The target is the ribonuclease VapC from Bacteroidota, possibly just one domain of it: MSDERVLVDTNVLIHQINGDAAIEKLLQGKKVHISFITEVELLSFPGYTVEERAAVKAWLKEFVISDVNAGIKTIAIDLRSRYHLKLADAFVAATAAHWHIPLITQDKHFRKLKGEVELREV

The starting binder is a nanobody: QVQLQESGGGLVQAGGSLRLSCAASGNTSDIFLMGWYRQAPGKEREFVAGILSRRTFYADSVKGRFTISRDNAKNTVYLQMNSLKPEDTAVYYCAAGTFGRPSEYWGQGTQVTVSS

The site combines helical target residues, including Ile14, His15, Asn18, Leu42, Glu52, Val56, Trp59 and Glu62, with a loop from Phe45 to Thr49. Numbering is sequential along each chain and follows no antibody scheme. All structures and outcomes are computed rather than measured, and changes in binding reflect how a model judges each variant's interface. Each step mutates the working design, the best so far, and is compared with it.

Q: What happens with leucine in place of the binder's Ile31, valine in place of Leu33, and tyrosine in place of both Gly100 and Pro102? Ile31's backbone hydrogen-bonds to target Asn18, Leu33 rests on target Tyr48 and Glu52, and the CDR3 residues lie by the target loop.

A: The result is a large predicted loss, and the mutations are dropped. The model cannot place the variant reliably. Two added rings may crowd the loop, but no single cause can be identified.

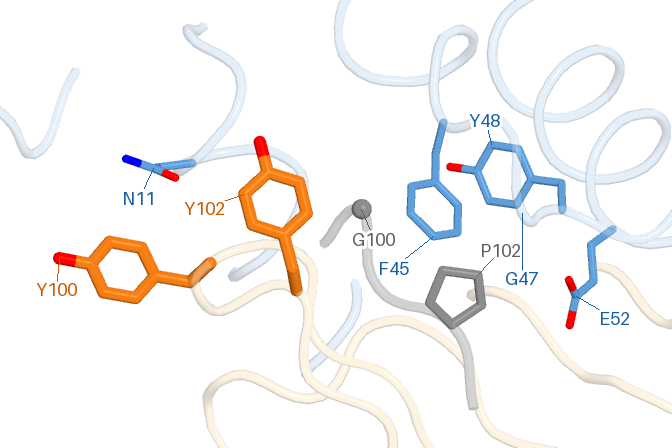
Tyrosines at 100 and 102, overlaid on the earlier pose near target Phe45 and Tyr48, with old side chains gray, new ones orange and target residues blue. In every panel, a dashed line is a polar contact in that particular model; a bond that most other predictions lack is treated as absent in the text.

Q: What about serine in place of Asp30, aspartate in place of both Ile31 and Leu52, and asparagine in place of Phe57? Asp30 hydrogen-bonds to target His15, while CDR2's Leu52 and Phe57 cover the helix bearing target Ala55.

A: This scores far below the working design, with no dependable pose. A charge at 52 plausibly suits the nonpolar helix face poorly, though any of the mutations could contribute.

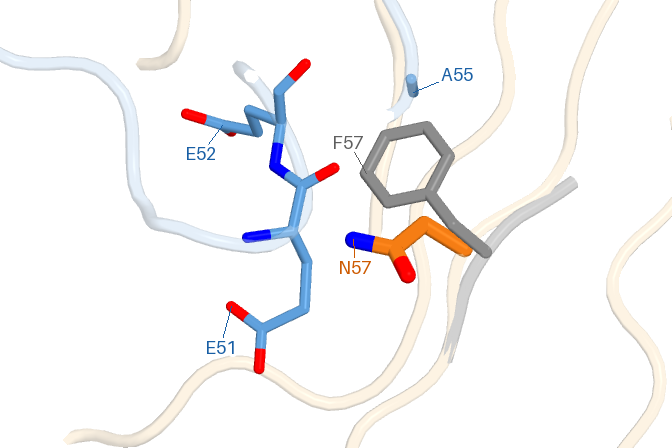
Asparagine at 57, overlaid on the earlier pose beside target Glu51, Glu52 and Ala55.

Q: How does the binder fare with valine in place of Leu52 and phenylalanine in place of Arg55? Leu52 contacts target Ala55, Val56 and Trp59, and Arg55 forms a salt bridge with target Glu62.

A: Predicted affinity decreases sharply. The shorter valine misses Val56, and phenylalanine keeps the arginine's neighbors but cannot pair with a charge. Binder Arg54 takes over the bridge, while binder Tyr37 loses its hydrogen bond to target Glu52. Both mutations may cost something.

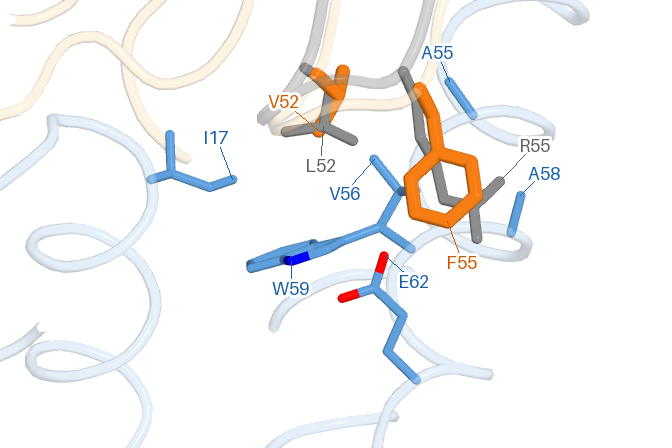
Valine at 52 and phenylalanine at 55 near target Val56, Trp59 and Glu62.

Q: What if serine in place of Asp30 and asparagine in place of Phe57 come without the aspartates? The old residues meet target His15 and the Glu51 to Ala55 stretch, respectively.

A: The calculation disfavors this pair. The His15 hydrogen bond disappears and Asn57 only grazes Glu51. New contacts elsewhere apparently fail to compensate for the smaller side chains.

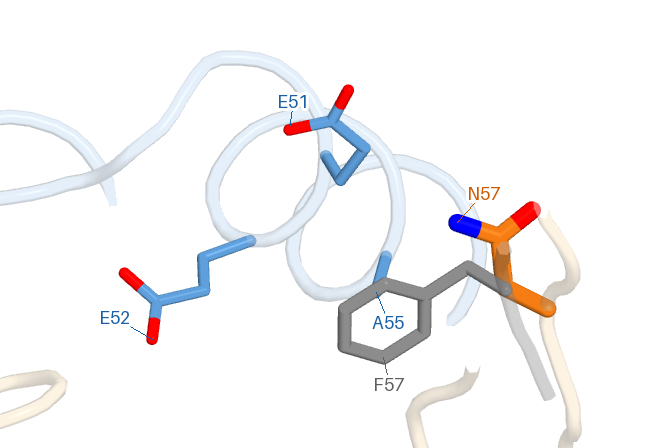
Asparagine at 57 beside target Glu51, Glu52 and Ala55.

Q: Consider glycine in place of Asp30, phenylalanine in place of Leu52, leucine in place of Arg101 and arginine in place of Pro102. The first two meet target His15 and the Val56 patch, and the others lie by target Phe45. What follows?

A: A large predicted loss follows, and the pose is uncertain. Glycine cannot supply the side-chain bond to His15, and a ring may be too bulky at 52, but both explanations are guesses.

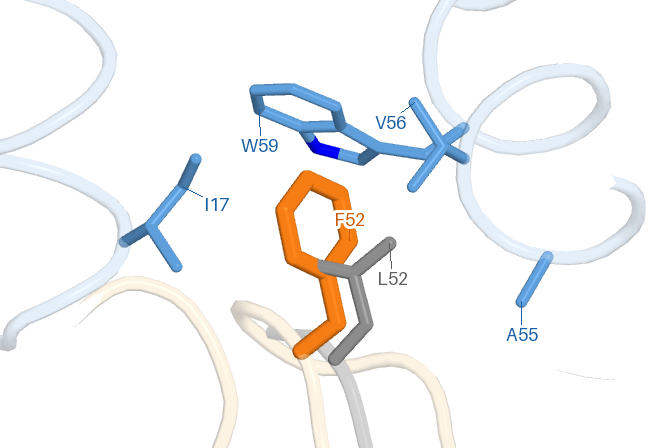
Phenylalanine at 52 with target Ala55, Val56 and Trp59.

Q: What comes of aspartate in place of Pro102 and tyrosine in place of Glu104? In CDR3, Pro102 leans on target Phe45 and Tyr48, whereas Glu104 has no lasting contact.

A: The predicted gain is large, and this becomes the working design. Asp102 meets target Pro46, while Tyr104 lies against Phe45 and hydrogen-bonds to target Glu52. A ring with a hydroxyl plausibly suits this mixed aromatic and acidic surface, though the mutations are not tested separately.

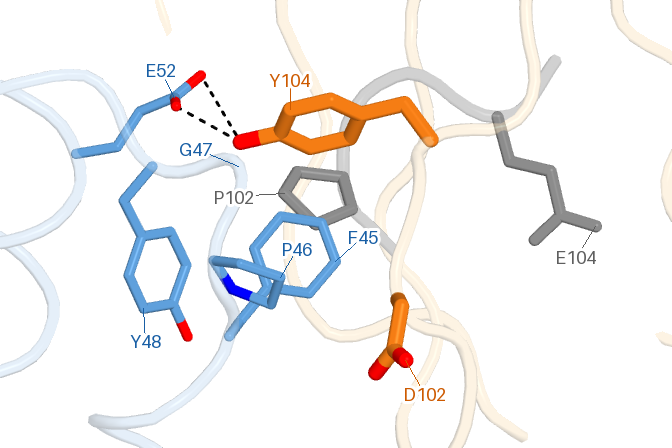
Aspartate at 102 and tyrosine at 104 by target Phe45, Pro46 and Glu52.

Q: What is the effect of leucine in place of Tyr58 and tyrosine in place of Phe99? Tyr58 skims target Glu51, and Phe99 sits against target Thr10, Asn11, Ile14 and Glu41.

A: Predicted affinity holds level, so the working design stays. Leu58 makes no stable contact. Tyr99 keeps the packing and adds a hydrogen bond to Glu41, which may merely replace bonds to water.

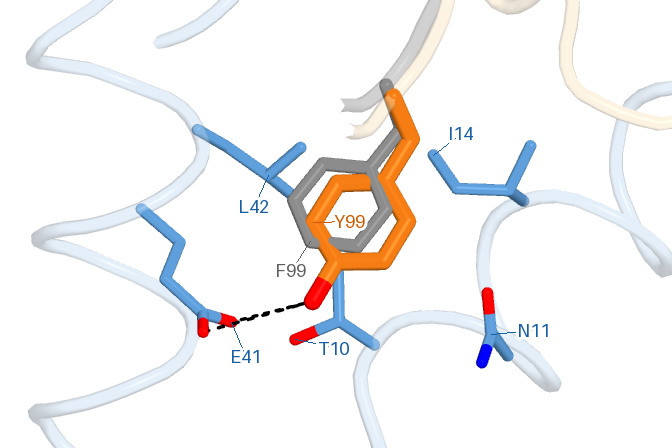
Tyrosine at 99 among target Thr10, Ile14 and Glu41.

Q: Now take isoleucine in place of both Asp30 and Phe32, glutamine in place of Phe99 and tryptophan in place of Asp102. Asp30 bonds to target His15, both phenylalanines touch target Ile14, and Asp102 meets target Pro46. How does this compare?

A: It scores far below the working design. Trp102 reaches Glu41 and Phe45, and Ile32 still touches Ile14, but the His15 bond is gone and Gln99 makes only faint contact. Losing that bond and the ring at 99 are the likeliest costs.

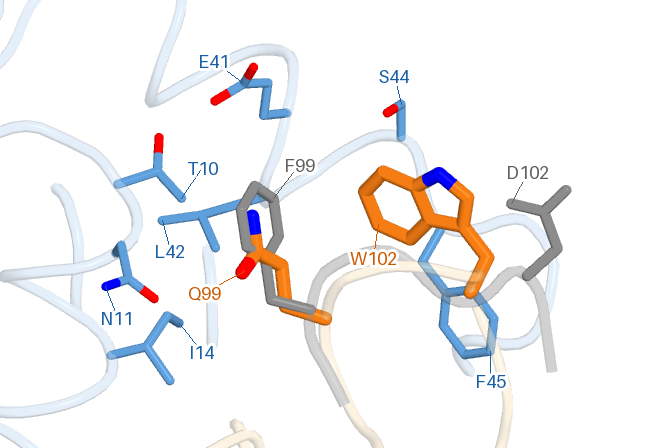
Glutamine at 99 and tryptophan at 102 near target Ile14, Glu41 and Phe45.

Q: What about isoleucine in place of each of Leu33, Leu52 and Gly97, with glutamate in place of Arg101? The leucines contact target Tyr48 and Val56, respectively, Gly97 has no regular partner, and Arg101 brushes target Phe45.

A: Predicted affinity increases, and all four mutations carry forward. Ile97 packs against Phe45 and Tyr48, Ile52 holds Val56 and Trp59, and binder Phe32 gains nonpolar contacts. Ile33 and Glu101 touch little or nothing. Filling the space beside the aromatic loop is an attractive explanation, although unproven.

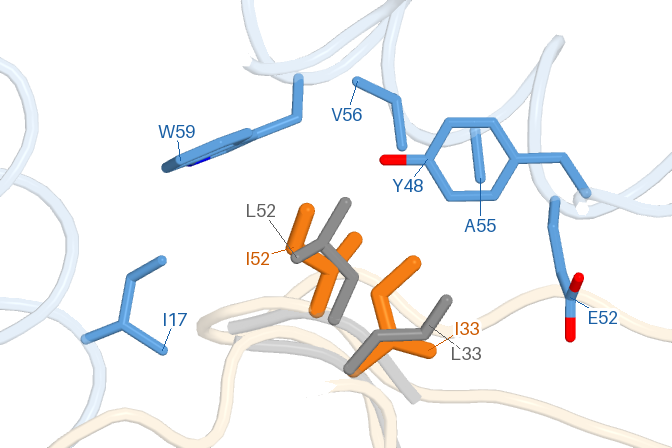
Isoleucines at 33 and 52 near target Tyr48, Val56 and Trp59.

Q: What follows from asparagine in place of both Ser29 and Tyr58? Ser29's backbone bonds to target Asn18, and Tyr58 lightly touches target Glu51.

A: The calculation shows no real preference, and neither is kept. Asn29 retains the backbone bond and Asn58 loses a marginal contact, suggesting that these side chains matter little.

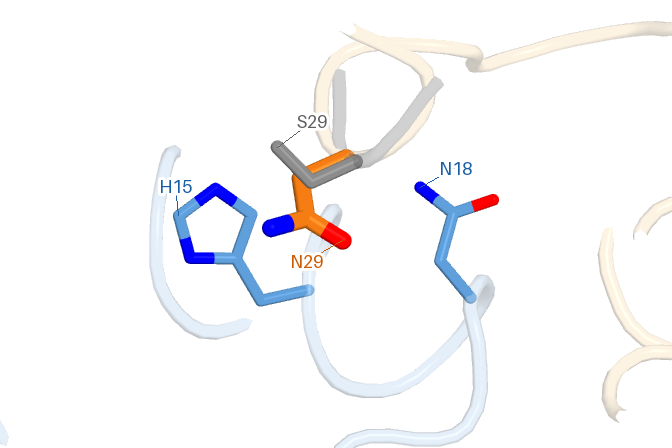
Asparagine at 29 beside target His15 and Asn18.

Q: How do leucine in place of Ile31, tryptophan in place of Phe32, valine in place of Ser53 and tyrosine in place of Phe99 fare? Ile31 bonds to target Asn18, Ser53 touches target Ile17 and Trp59, and the phenylalanines share target Ile14 and Leu42.

A: They bring a large predicted loss. Most contacts survive, Trp32 adds Ile17 and Tyr99 again bonds to Glu41, so the contacts do not explain it. Since Tyr99 was tolerated earlier, suspicion falls more on the others.

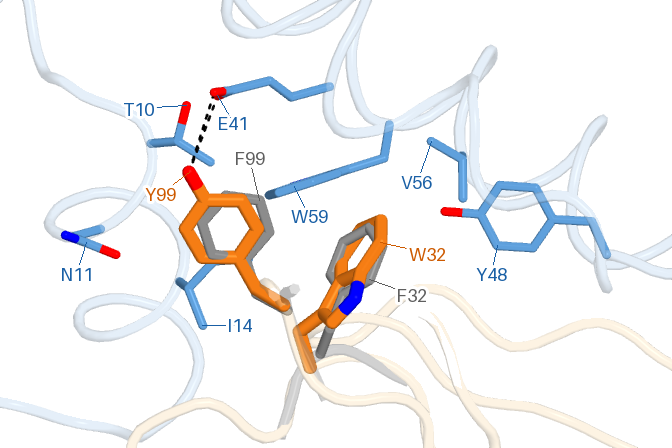
Tryptophan at 32 and tyrosine at 99 near target Ile14, Glu41 and Tyr48.

Q: What happens with histidine in place of Ala59 and phenylalanine in place of Glu101? The binder's Ala59 grazes target Glu51, and Glu101 has no steady partner.

A: Predicted affinity is essentially unchanged, and the working design stands. His59 remains peripheral. Phe101 settles against target Glu41, Leu42 and Phe45, but binder residues 32, 53 and 99 shed contacts, perhaps cancelling any benefit.

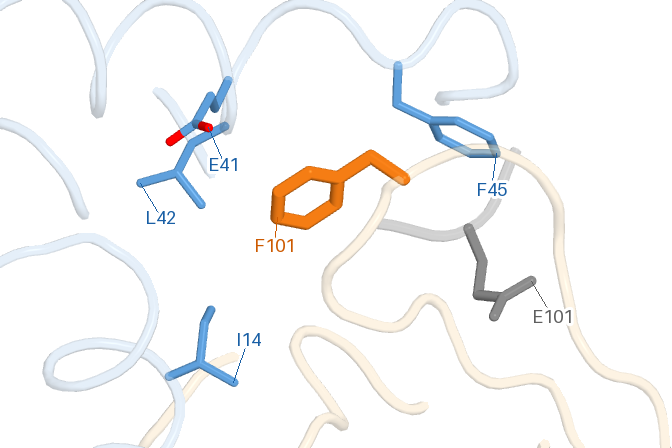
Phenylalanine at 101 beside target Glu41, Leu42 and Phe45.

Q: And threonine in place of Ile31, with leucine in place of Ser53? Ile31 holds target Asn18 through its backbone, and Ser53 meets target Ile17 and Trp59.

A: This variant scores below the working design. The backbone bond persists, but residue 53 loses Trp59, and binder Phe32 loses Val56 and Trp59. Either mutation might shift how CDR1 and CDR2 sit.

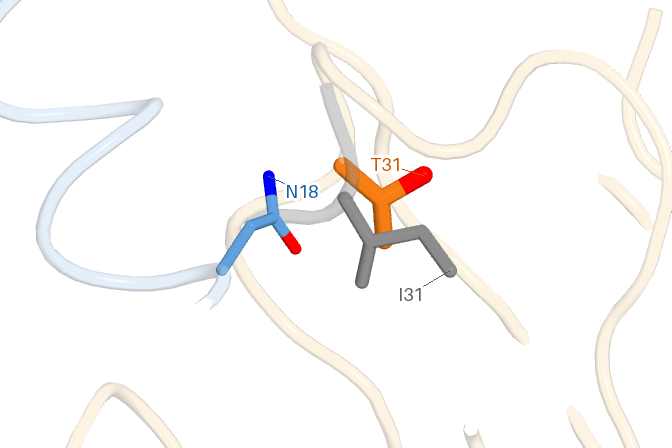
Threonine at 31 next to target Asn18.

Q: What results from isoleucine in place of Phe32 and threonine in place of Ser53? Phe32 spans target Ile14, Leu42, Tyr48, Val56 and Trp59, the last shared with Ser53.

A: There is no clear predicted change, and the pair is set aside. Ile32 makes only light contacts, Thr53 keeps Ile17, and binder Ile33 picks up target Glu52. A ring at 32 therefore seems dispensable here.

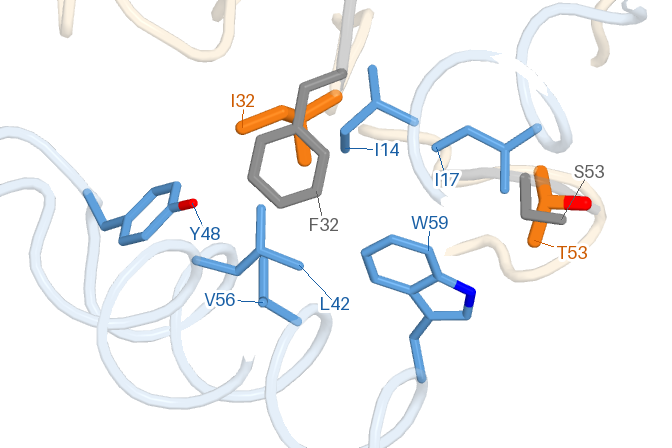
Isoleucine at 32 and threonine at 53 near target Ile14, Ile17 and Trp59.

Q: What about tyrosine in place of Phe32 and valine in place of Thr98? Phe32 occupies that same largely nonpolar patch, while Thr98 has no stable target contact.

A: The calculation favors this pair, and both join the working design. Tyr32 packs on Ile14, Leu42 and Tyr48 and hydrogen-bonds to Tyr48. That bond may explain the predicted gain, although Val98, still without a contact, could help by shaping CDR3.

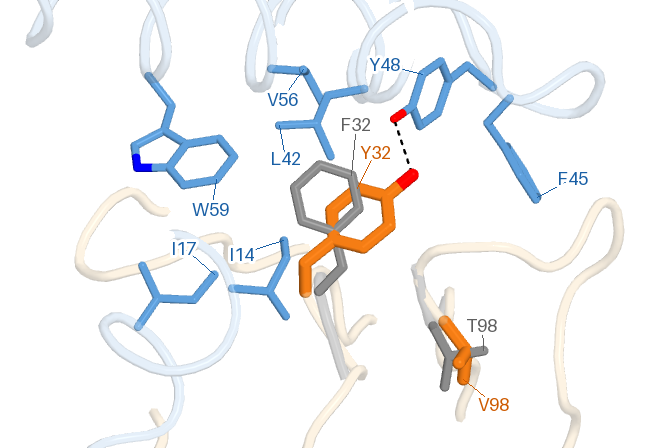
Tyrosine at 32 and valine at 98, with target Ile14, Leu42 and Tyr48.

Q: What if the starting residues return, with proline in place of Asp102 and glutamate in place of Tyr104? Asp102 touches target Pro46, and Tyr104 covers target Phe45 and bonds to Glu52 and the Gly47 backbone.

A: The variant scores about level, and the working design is retained. Pro102 only skims the loop, and Glu104 keeps Phe45 but loses the hydrogen bonds. The contacts do not explain why so little changes, but mutations adopted in between, perhaps Ile97, may now secure the loop.

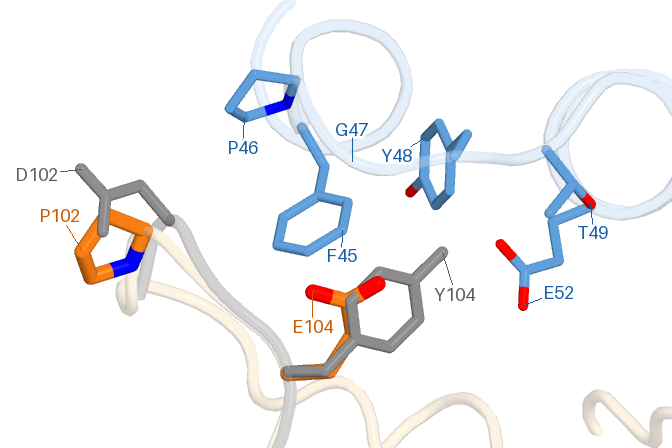
Proline at 102 and glutamate at 104 by target Phe45, Pro46 and Glu52.

The best design overall carries Tyr32, Ile33, Ile52, Ile97, Val98, Glu101, Asp102 and Tyr104, and scores far above the start with a confidently predicted interface: QVQLQESGGGLVQAGGSLRLSCAASGNTSDIYIMGWYRQAPGKEREFVAGIISRRTFYADSVKGRFTISRDNAKNTVYLQMNSLKPEDTAVYYCAAIVFGEDSYYWGQGTQVTVSS

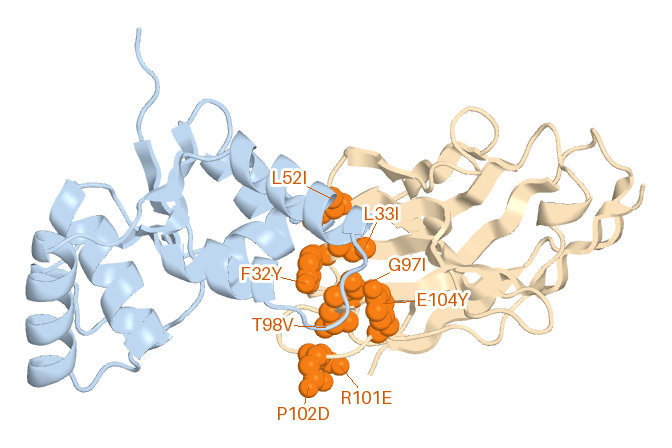
The final complex, with the target pale blue, the binder pale orange and side chains differing from the start as orange spheres.

The predictions favor a binder with a nonpolar core and polar anchors at its edges. Target Ile14, Leu42 and Tyr48 suit tyrosine at binder position 32, with an aromatic ring nearby at 99. Target Val56 and Trp59 suit isoleucine or leucine at 52. The Phe45 loop is well served by isoleucine at 97 and by Asp102 with Tyr104, though that pair matters little once the other mutations are present. Around this core, the favored designs keep Asp30 against target His15, the CDR1 backbone against Asn18, Tyr37 against Glu52, Arg55 against Glu62 and Phe57 along the helix. Binder positions 29, 58, 59 and 101 appear tolerant.

The calculation disfavors every variant that replaces Asp30, Ile31, Arg55 or Phe57, puts valine, aspartate or phenylalanine at 52, uses valine or leucine at 53, or removes the ring at 99. These mutations always come in groups, so they are choices to avoid provisionally, with no individual penalty established.